A helical minibinder against a Maritalea response regulator

An arginine on a helix of the target, met by both acidic and amide side chains of the binder, is the most distinctive residue of this site. The target is a response regulator from Maritalea, possibly a single domain of it, and the binder is a two-helix protein of 64 residues. Nothing was tested at the bench: all structures and binding effects are computed.

Target: MINQRGGVLRTLKVVGIVAQNKALGSILAMMLKDTPDVRVRVFETHKALQVYLRIAPIHLLLCDYQLDDMSCPQLVSSVKSNPQMHTENMQIIALTRKVDRAMQRQVGLAGIDEVIVKPTSPAYIRERAIARLEQPAKYKRVPAQNSGLAARVDAYIETIAQNRDLPENVVPLFGQKQPEQHPELV

Starting design: SEVDEFADQIQKEEQKKEKEILKEAKKGKAKNAKKVRKLIKKFEKEREKNAEPLLELIKEEEAQ

The two are predicted to dock like this:
């Protein structure tokens, strides 16, 4: 009888959208707008996305495979390799018109989580996006120093609570163990 | 650029606030847990607040 998801802390999830076609970006944003606890951020350029990632995390990126001056795999590799970027737990869905083996290899090497072939319905893209956001967290392979602040703090608090709950009968057997009884006077 | 300067300014202030929050969390008292969670909510709210003017500044730069 594992508890339901209702006992888990709810956090804001951010979906980033980088699409060359502004109409597609707007449609995707509209389709995701009604999702509880989801914020949508639309970026017209990969440059805009990268500046945002310096400041705040994105949990799911919907990205056209081909951007003006680079591919989605190139973009993903760049942001994930940058220690100043908040890419903790960022999943990526690439949107493409075609699939071939070279592309599949580049997708795999960059660590892109899913590819959706266009044309497809916006509803299908939404379904996949929500499924990705609900994916159970694999425990971390994520840099600890970024915007995981709440998780880092919860870990500290949980560690302290466990230490305080140690049996009280665990007592030092000796009284003269301490290194120093007479601190130097200032 | 003006965008980079604004982002740098935000990052510097956020890193400072993050360090202070972690310092409070490490004190380890039960009273601190409530205070620390309140500080985290404030920090996250400010981060979202800063994202909007940053995105506006980016749009201005892209229009040039």
């Amino acid at each position: 009888m594992i508890n339901q998801r209702g006992g888990v802390l709810r956090t804001l999830k951010v979906v980033g959208i980088v699409a060359q076609n502004k109409a597609l970006g707007s449609i995707l944003a509209m389709m995701l707008k009604d999702t509880p606890d989801v914020r949508v951020r639309v970026f017209e350029t990969h440059k805009a996305l990268q500046v945002y990632l310096r400041i705040a995390p994105i949990h799911l990126l919907l990205c056209d495979y081909q951007l003006d001056d680079m591919s989605c795999p190139q973009l993903v590799s760049s942001v994930k390799s940058n220690p100043q970027m908040h890419t903790e737990n960022m999943q990526i869905i690439a949107l493409t018109r075609k699939v071939d083996r070279a592309m599949q290899r580049q997708v795999g090497l960059a660590g892109i989580d899913e590819v959706i072939v266009k044309p497809t319905s916006p509803a299908y893209i939404r379904e996949r996006a929500i499924a990705r956001l609900e994916q159970p967290a694999k425990y971390k392979r994520v840099p600890a120093q970024n915007s995981g602040l709440a998780a880092r703090v919860d870990a500290y608090i949980e560690t302290i609570a466990q230490n305080r709950d140690l049996p009280e009968n665990v007592v030092p057997l000796f009284g003269q163990k301490q290194p120093e009884q007479h601190p130097e006077l200032v | 650029s003006e965008v980079d300067e604004f982002a740098d300014q935000i990052q510097k202030e956020e890193q400072k606030k993050e360090k202070e929050i972690l310092k409070e969390a490490k004190k380890g008292k039960a009273k601190n847990a409530k205070k620390v969670r309140k500080l985290i909510k404030k920090f996250e709210k400010e981060r979202e607040k800063n994202a909007e003017p940053l995105l506006e500044l980016i749009k201005e730069e892209e229009a040039q």

In the starting model, this arginine, Arg54, meets binder Asp4, Asp8 and Gln11. The binder also covers two nonpolar patches of the target, Val51 with Ile55 and Leu149 with Val153, and places glutamates against target Arg39 and Arg41. Each candidate carries several replacements in the binder and is compared with the template, the best design up to that point.

(1) Leucine 22 is changed to valine, glycine 28 to arginine and glutamate 52 to proline. Leu22 rests on target Leu149, Glu52 pairs with target Arg41, and Gly28 lies in the binder's loop without a lasting contact. The candidate is predicted to bind much more weakly. No reliable complex emerges. Proline both removes a charge pair and tends to break helices, making it a likely contributor, although the shorter valine may also cost packing.

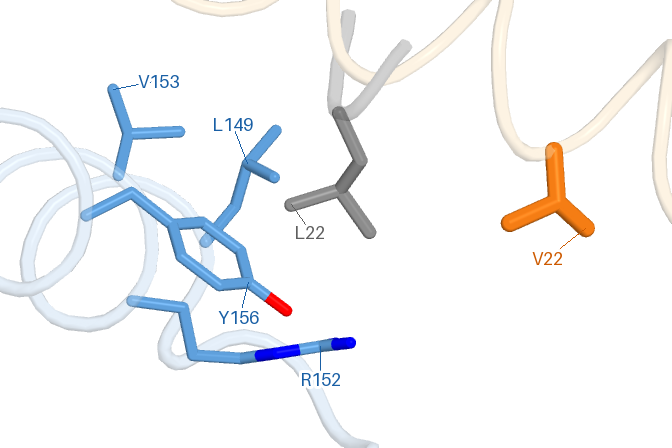
Leucine 22 to valine, overlaid on the template's pose near target Leu149, Arg152, Val153 and Tyr156, with the old side chain gray, the new one orange and target residues blue. The close-ups each come from a single predicted structure, whose polar contacts are dashed; a bond that most other predictions lack is treated as absent in the text.

(2) Glutamine 11 becomes glutamate and leucine 55 becomes aspartate. Gln11 hydrogen-bonds to the side chain and backbone of target Arg54, while Leu55 lies against target Arg41 and Tyr52. Predicted affinity is far lower, and the binder's position is uncertain. Glutamate lacks the amide hydrogens that can be donated to a backbone carbonyl, and aspartate puts a short, charged group where a leucine covered an aromatic ring. Either could be costly.

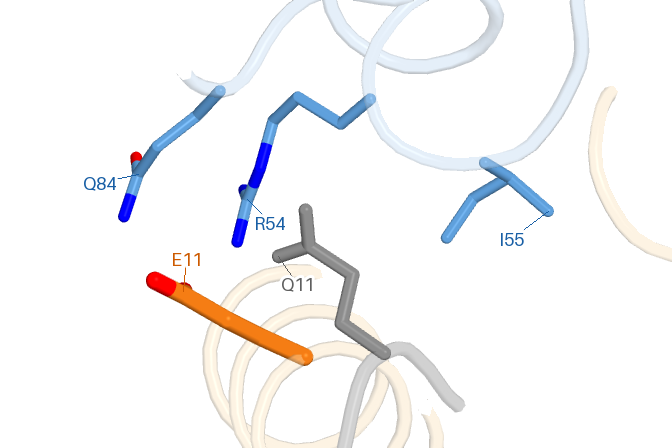
Glutamine 11 to glutamate, overlaid on the template's pose beside target Arg54, Ile55 and Gln84.

(3) The replacements are alanine 7 to glutamine, at a contact with target Ile55, and glutamate 52 to arginine, at the salt bridge with target Arg41. The calculation strongly disfavors the pair and finds no dependable binding mode. An arginine facing Arg41 would turn attraction into repulsion, and glutamine may be too large or polar for the alanine's place.

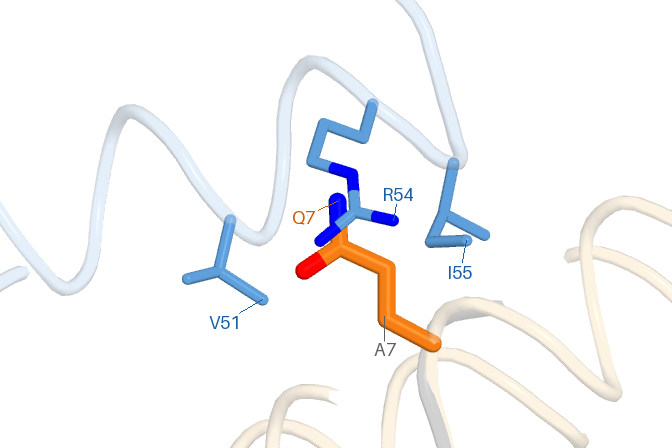
Alanine 7 to glutamine, overlaid on the template's pose near target Val51, Arg54 and Ile55.

(4) This candidate changes alanine 7 to tryptophan and isoleucine 58 to tyrosine. Ala7 sits on target Ile55, and Ile58 only grazes target Ala48 and Val51. Together the replacements are predicted to diminish binding greatly. The complex is poorly defined, perhaps because bulky rings cannot fit where the binder's helices lie against this target helix.

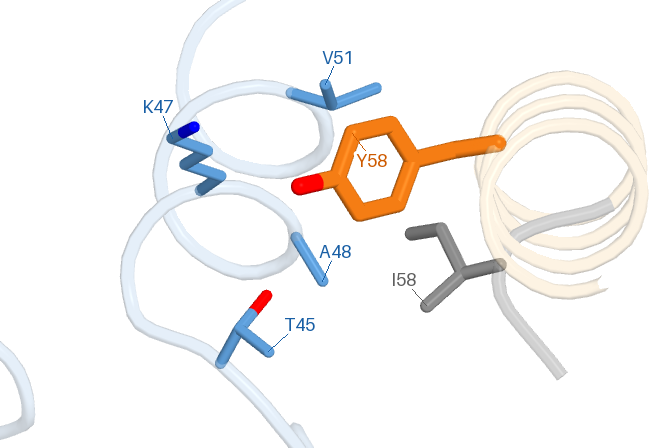
Isoleucine 58 to tyrosine, with target Thr45, Lys47, Ala48 and Val51.

(5) Glutamine 11 is changed to glutamate, glutamate 14 to leucine and alanine 30 to glycine. Gln11 bonds to target Arg54, Glu14 brushes target Ile55, and Ala30 has no regular partner. Much weaker binding is predicted, with no trustworthy placement of the binder. Leucine would seem a reasonable neighbor for Ile55, so the lost amide at position 11 is a suspect, but the effects cannot be separated.

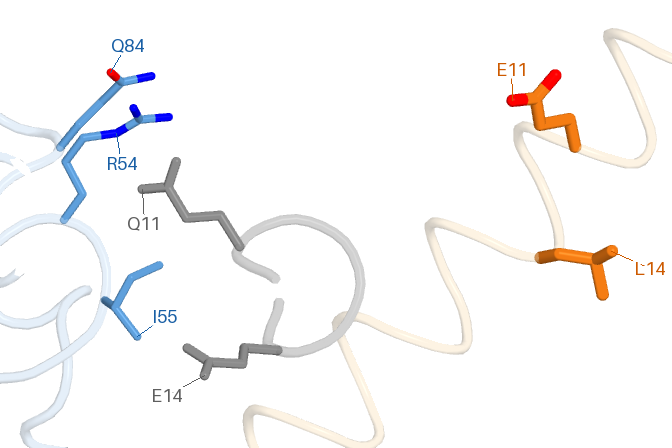
Glutamine 11 to glutamate and glutamate 14 to leucine, overlaid on the template's pose by target Arg54, Ile55 and Gln84.

(6) Alanine 30 to tryptophan is combined with arginine 37 to asparagine and leucine 54 to methionine. Ala30 makes no consistent contact, Arg37 pairs with target Asp154, and Leu54 covers target Val51 and Ile55. The set is heavily disfavored by the calculation, which yields no credible complex. Added bulk, asparagine's poor helix propensity or looser packing by methionine could each play a part.

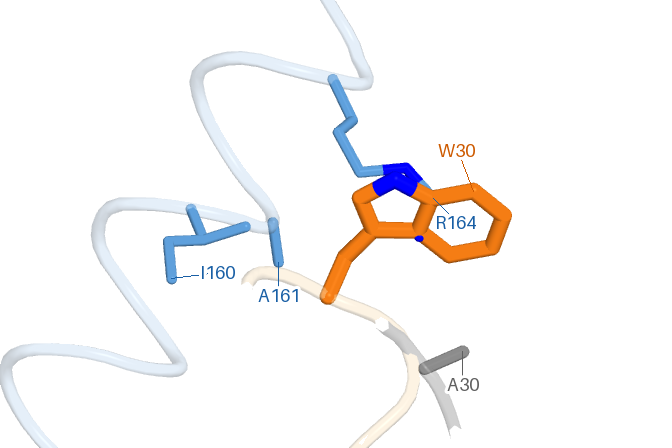
Alanine 30 to tryptophan, overlaid on the template's pose near target Ile160, Ala161 and Arg164.

(7) Glutamate 18 becomes alanine and alanine 33 becomes glutamate. Glu18 lies on target Leu149 and forms a salt bridge with target Arg152, while Ala33 just reaches target Ile157. This candidate is predicted to bind much more tightly and becomes the template. The binder shifts, setting Ala18 against target Leu149, Ala150 and Val153; Glu33 has no steady partner. Binder Lys19 now meets Leu149, Ile21 moves from Leu149 to Val153, and Leu22 also reaches Val153, while Ala25 and Lys26 lose their contacts with Val153 and Tyr156. A small nonpolar residue probably lets the first helix settle onto this patch, outweighing the lost salt bridge, though position 33 may contribute.

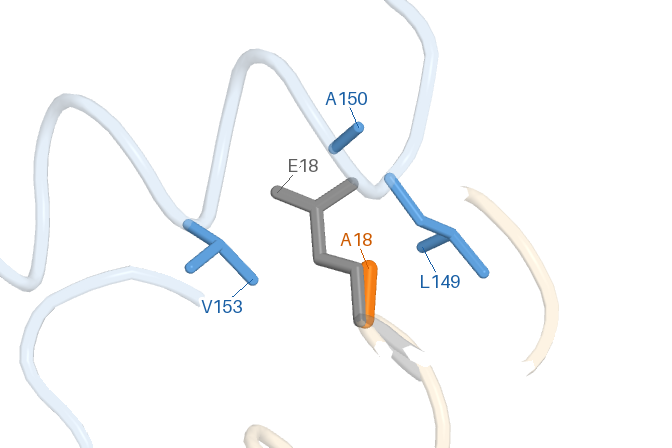
Glutamate 18 to alanine, with the earlier binder overlaid on the candidate's pose at target Leu149, Ala150 and Val153.

(8) Here the replacements are glutamine 15 to glutamate, alanine 30 to glycine and glutamate 52 to aspartate. In the new template, Gln15 touches target Leu149 and bonds to its backbone, Ala30 remains free of the target, and Glu52 pairs with Arg41. Predicted affinity is higher, and all three are carried forward. Glu15 lies against target Gly148 and Leu149 and hydrogen-bonds to the backbone of both Leu149 and Ala150. These residues begin a helix, whose exposed NH groups suit a carboxylate, a plausible source of the gain. Asp52 keeps the salt bridge, and Gly30 has no partner. Binder Lys29 and Glu33 pick up target Glu168 and Leu166, while Ala18 leaves Val153 and Gln11 loses a bond to the backbone of target Gln84.

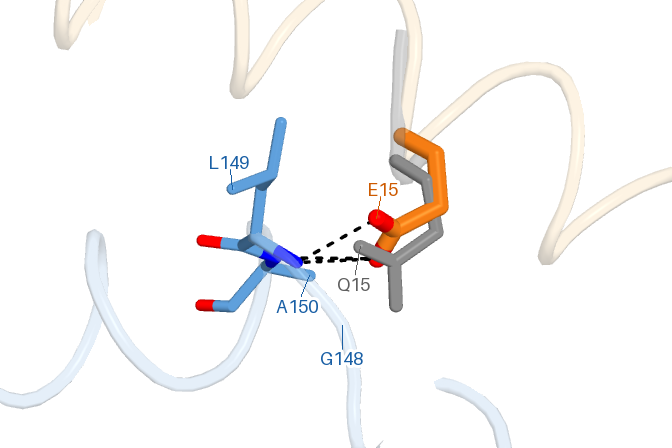
Glutamine 15 to glutamate, beside target Gly148, Leu149 and Ala150.

(9) Leucine 22 is changed to isoleucine and arginine 47 to phenylalanine. Leu22 spans target Leu149, Arg152 and Val153. Arg47 bonds to the backbone of target Ile55, rests on Ala56 and pairs with Asp154. The replacements are predicted to diminish binding sharply, leaving the pose unresolved. Phenylalanine can make none of the arginine's polar bonds, and isoleucine, branched near the backbone like the earlier valine, may fit less well than leucine.

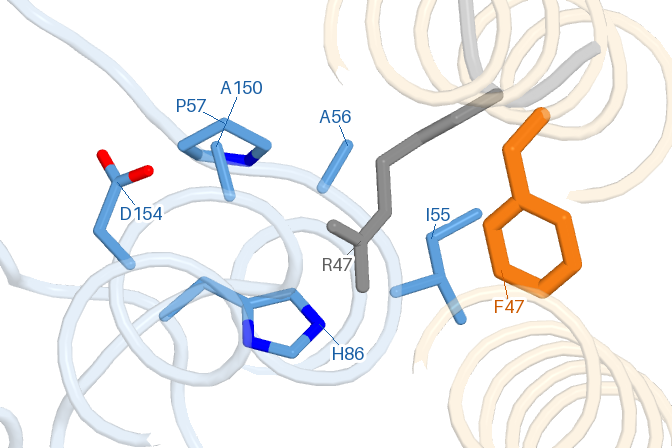
Arginine 47 to phenylalanine, among target Ile55, Ala56, Pro57, His86, Ala150 and Asp154.

(10) Arginine 37 becomes methionine and glutamate 48 becomes glutamine. Arg37 now lies on target Leu9 and bonds to the backbone of Gly7; Glu48 touches target Leu12 and pairs with Arg39 and Arg41. The calculation favors this candidate, which becomes the template. Met37 keeps the Leu9 contact. Gln48 stays on Leu12 and trades its salt bridges for hydrogen bonds to Arg41 and Tyr52, with a backbone bond to Arg41 as well. Binder Leu55 gains contact with Arg41, and the recent contacts of Lys29 and Glu33 disappear. An amide, able both to donate and to accept hydrogen bonds, may suit this spot better than a charge, and methionine is a natural partner for leucine.

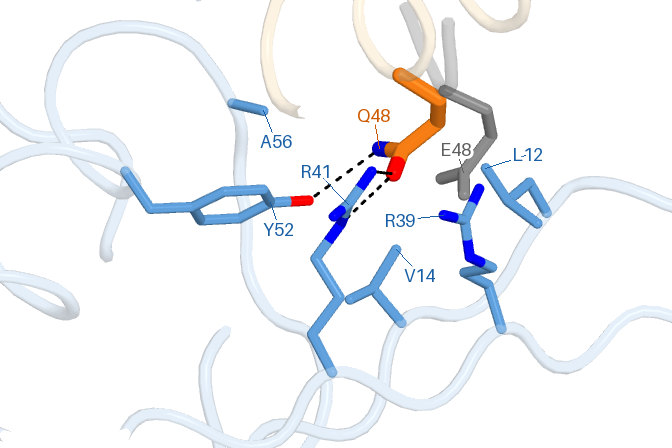
Glutamate 48 to glutamine, with target Leu12, Val14, Arg39, Arg41, Tyr52 and Ala56.

(11) The candidate changes glutamine 11 to glutamate, isoleucine 40 to leucine and glutamine 48 to glutamate. Gln11 bonds to target Arg54, Ile40 sits on target Tyr156 and Ile157, and Gln48 bonds to target Arg41 and Tyr52. It is predicted to bind more weakly. Leu40 keeps the same partners, and binder Glu44 reaches Ile157. Glu11 pairs with Arg54 and Glu48 with Arg39 and Arg41, but the glutamines' hydrogen bonds are gone, as is one from binder Arg47 to target His86. The salt bridges apparently do not repay these losses.

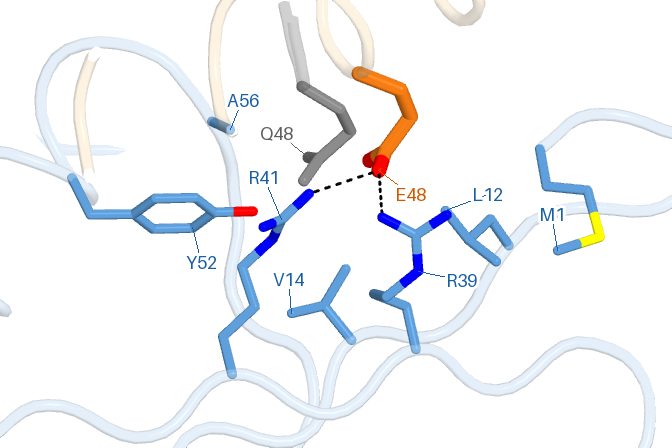
Glutamine 48 to glutamate, with target Met1, Leu12, Val14, Arg39, Arg41, Tyr52 and Ala56.

(12) Glutamine 11 to arginine is paired with arginine 47 to alanine. Gln11 holds target Arg54, and Arg47 engages target Ile55, Ala56, Pro57, His86 and Asp154. Predicted affinity is far lower, and no convincing pose is found. The new arginine would bring like charge toward Arg54, while alanine is too short to reproduce the network at position 47.

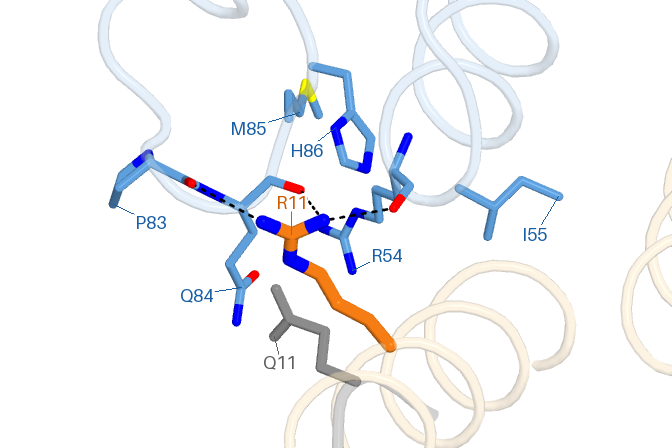
Glutamine 11 to arginine, near target Arg54, Ile55, Pro83, Gln84, Met85 and His86.

(13) Aspartate 4 is changed to glutamine, glutamine 48 to leucine and leucine 55 to methionine. Asp4 pairs with target Arg54, Gln48 bonds to target Arg41 and Tyr52, and Leu55 nestles among target Arg41, Phe43, Ala48 and Tyr52. The calculation strongly disfavors the combination. Gln4 offers Arg54 only a hydrogen bond, Leu48 retains only the Leu12 contact, and Met55 no longer reaches Ala48. Binder Glu44 gains target Ile157, and binder Glu62 bonds to the backbone of target Glu44 at the price of bringing like charges together. Lost polar bonds and poorer packing probably add up.

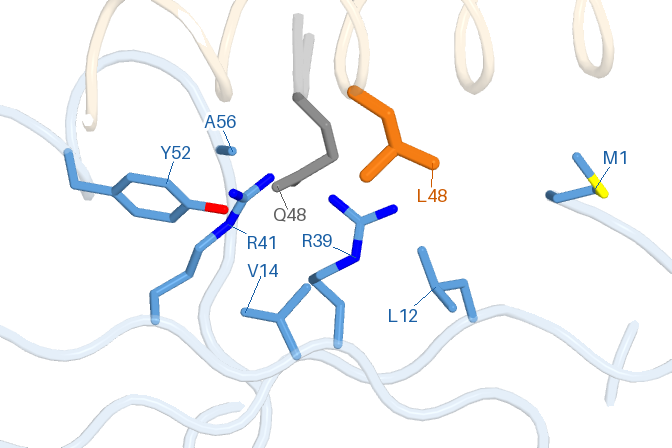
Glutamine 48 to leucine, with target Met1, Leu12, Val14, Arg39, Arg41, Tyr52 and Ala56.

(14) Two replacements are made: glutamine 11 to glutamate, facing target Arg54, and glutamine 48 to glutamate, facing target Arg41 and Tyr52. They are predicted to diminish binding. As in candidate 11, salt bridges take the place of the amides' hydrogen bonds, and binder Arg47 lets go of target His86. The leucine at position 40 is therefore not needed to explain that earlier result, although the two glutamates still cannot be told apart.

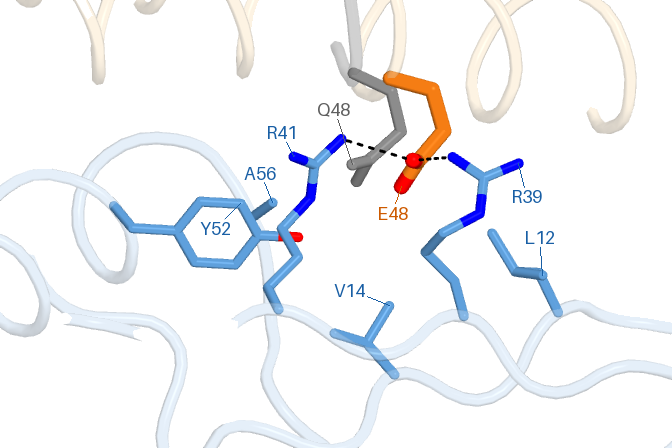
Glutamine 48 to glutamate, with target Leu12, Val14, Arg39, Arg41, Tyr52 and Ala56.

(15) Glutamine 11 becomes glutamate and asparagine 32 becomes leucine. Gln11 bonds to target Arg54, whereas Asn32 has no persistent contact. The candidate is predicted to bind much more weakly, and its placement is uncertain. Every candidate with Glu11 is disfavored, which suggests that the amide matters. Candidates 11 and 14 kept a defined pose, however, and the contacts do not explain the larger loss here.

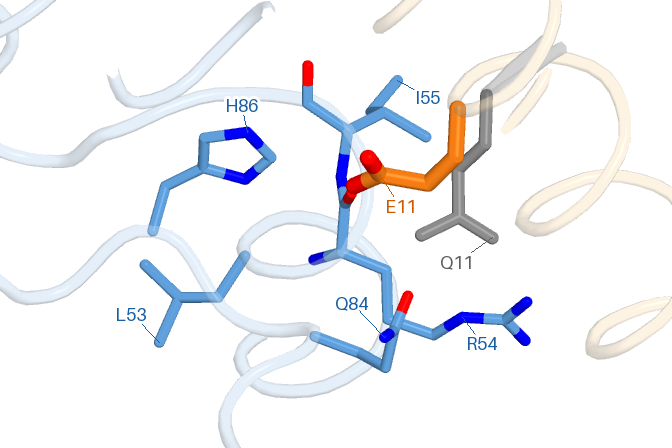
Glutamine 11 to glutamate, overlaid on the template's pose near target Leu53, Arg54, Ile55, Gln84 and His86.

Candidate 10 is the best design overall. It carries Glu15, Ala18, Gly30, Glu33, Met37, Gln48 and Asp52, has a confidently modelled interface, and is predicted to bind much more tightly than the starting design.

Final design: SEVDEFADQIQKEEEKKAKEILKEAKKGKGKNEKKVMKLIKKFEKERQKNADPLLELIKEEEAQ

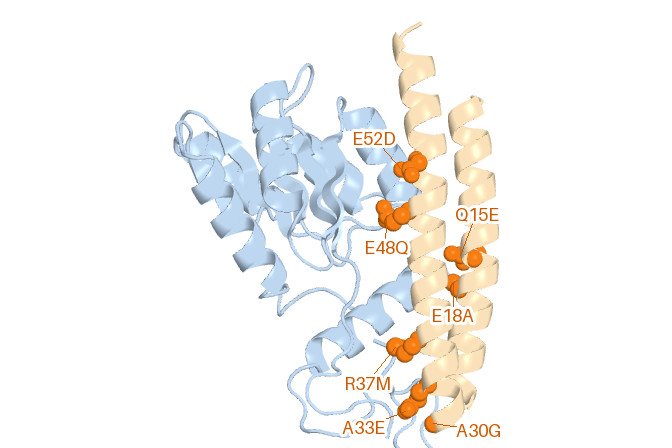
The whole final complex, with the target pale blue, the binder pale orange and side chains that differ from the start as orange spheres.

Because replacements always came in groups, preferences at single positions remain inferences. Around target Arg54, the predictions favor aspartates at binder positions 4 and 8 with a neutral glutamine at 11. At the helix beginning with target Leu149, they favor a glutamate at 15 to meet the backbone, a small alanine at 18, and Ile21, Leu22 and Phe43 over the nonpolar face. Arginine suits position 47, where it links target Ile55, His86 and Asp154. Near target Arg39, Arg41 and Tyr52, the favored arrangement is an amide at 48 and an acid at 52. Nonpolar side chains complete the interface: Met37 on target Leu9, Ile40 on Tyr156 and Ile157, and Leu54, Leu55 and Ile58 along the helix bearing Val51 and Tyr52.

The calculation disfavors candidates with larger residues at 7, valine or isoleucine at 22, proline or arginine at 52, or substitutes for Gln11, Arg47 or Leu55. Despite the target's many arginines, it tends to favor close packing and well-placed hydrogen bonds over additional salt bridges.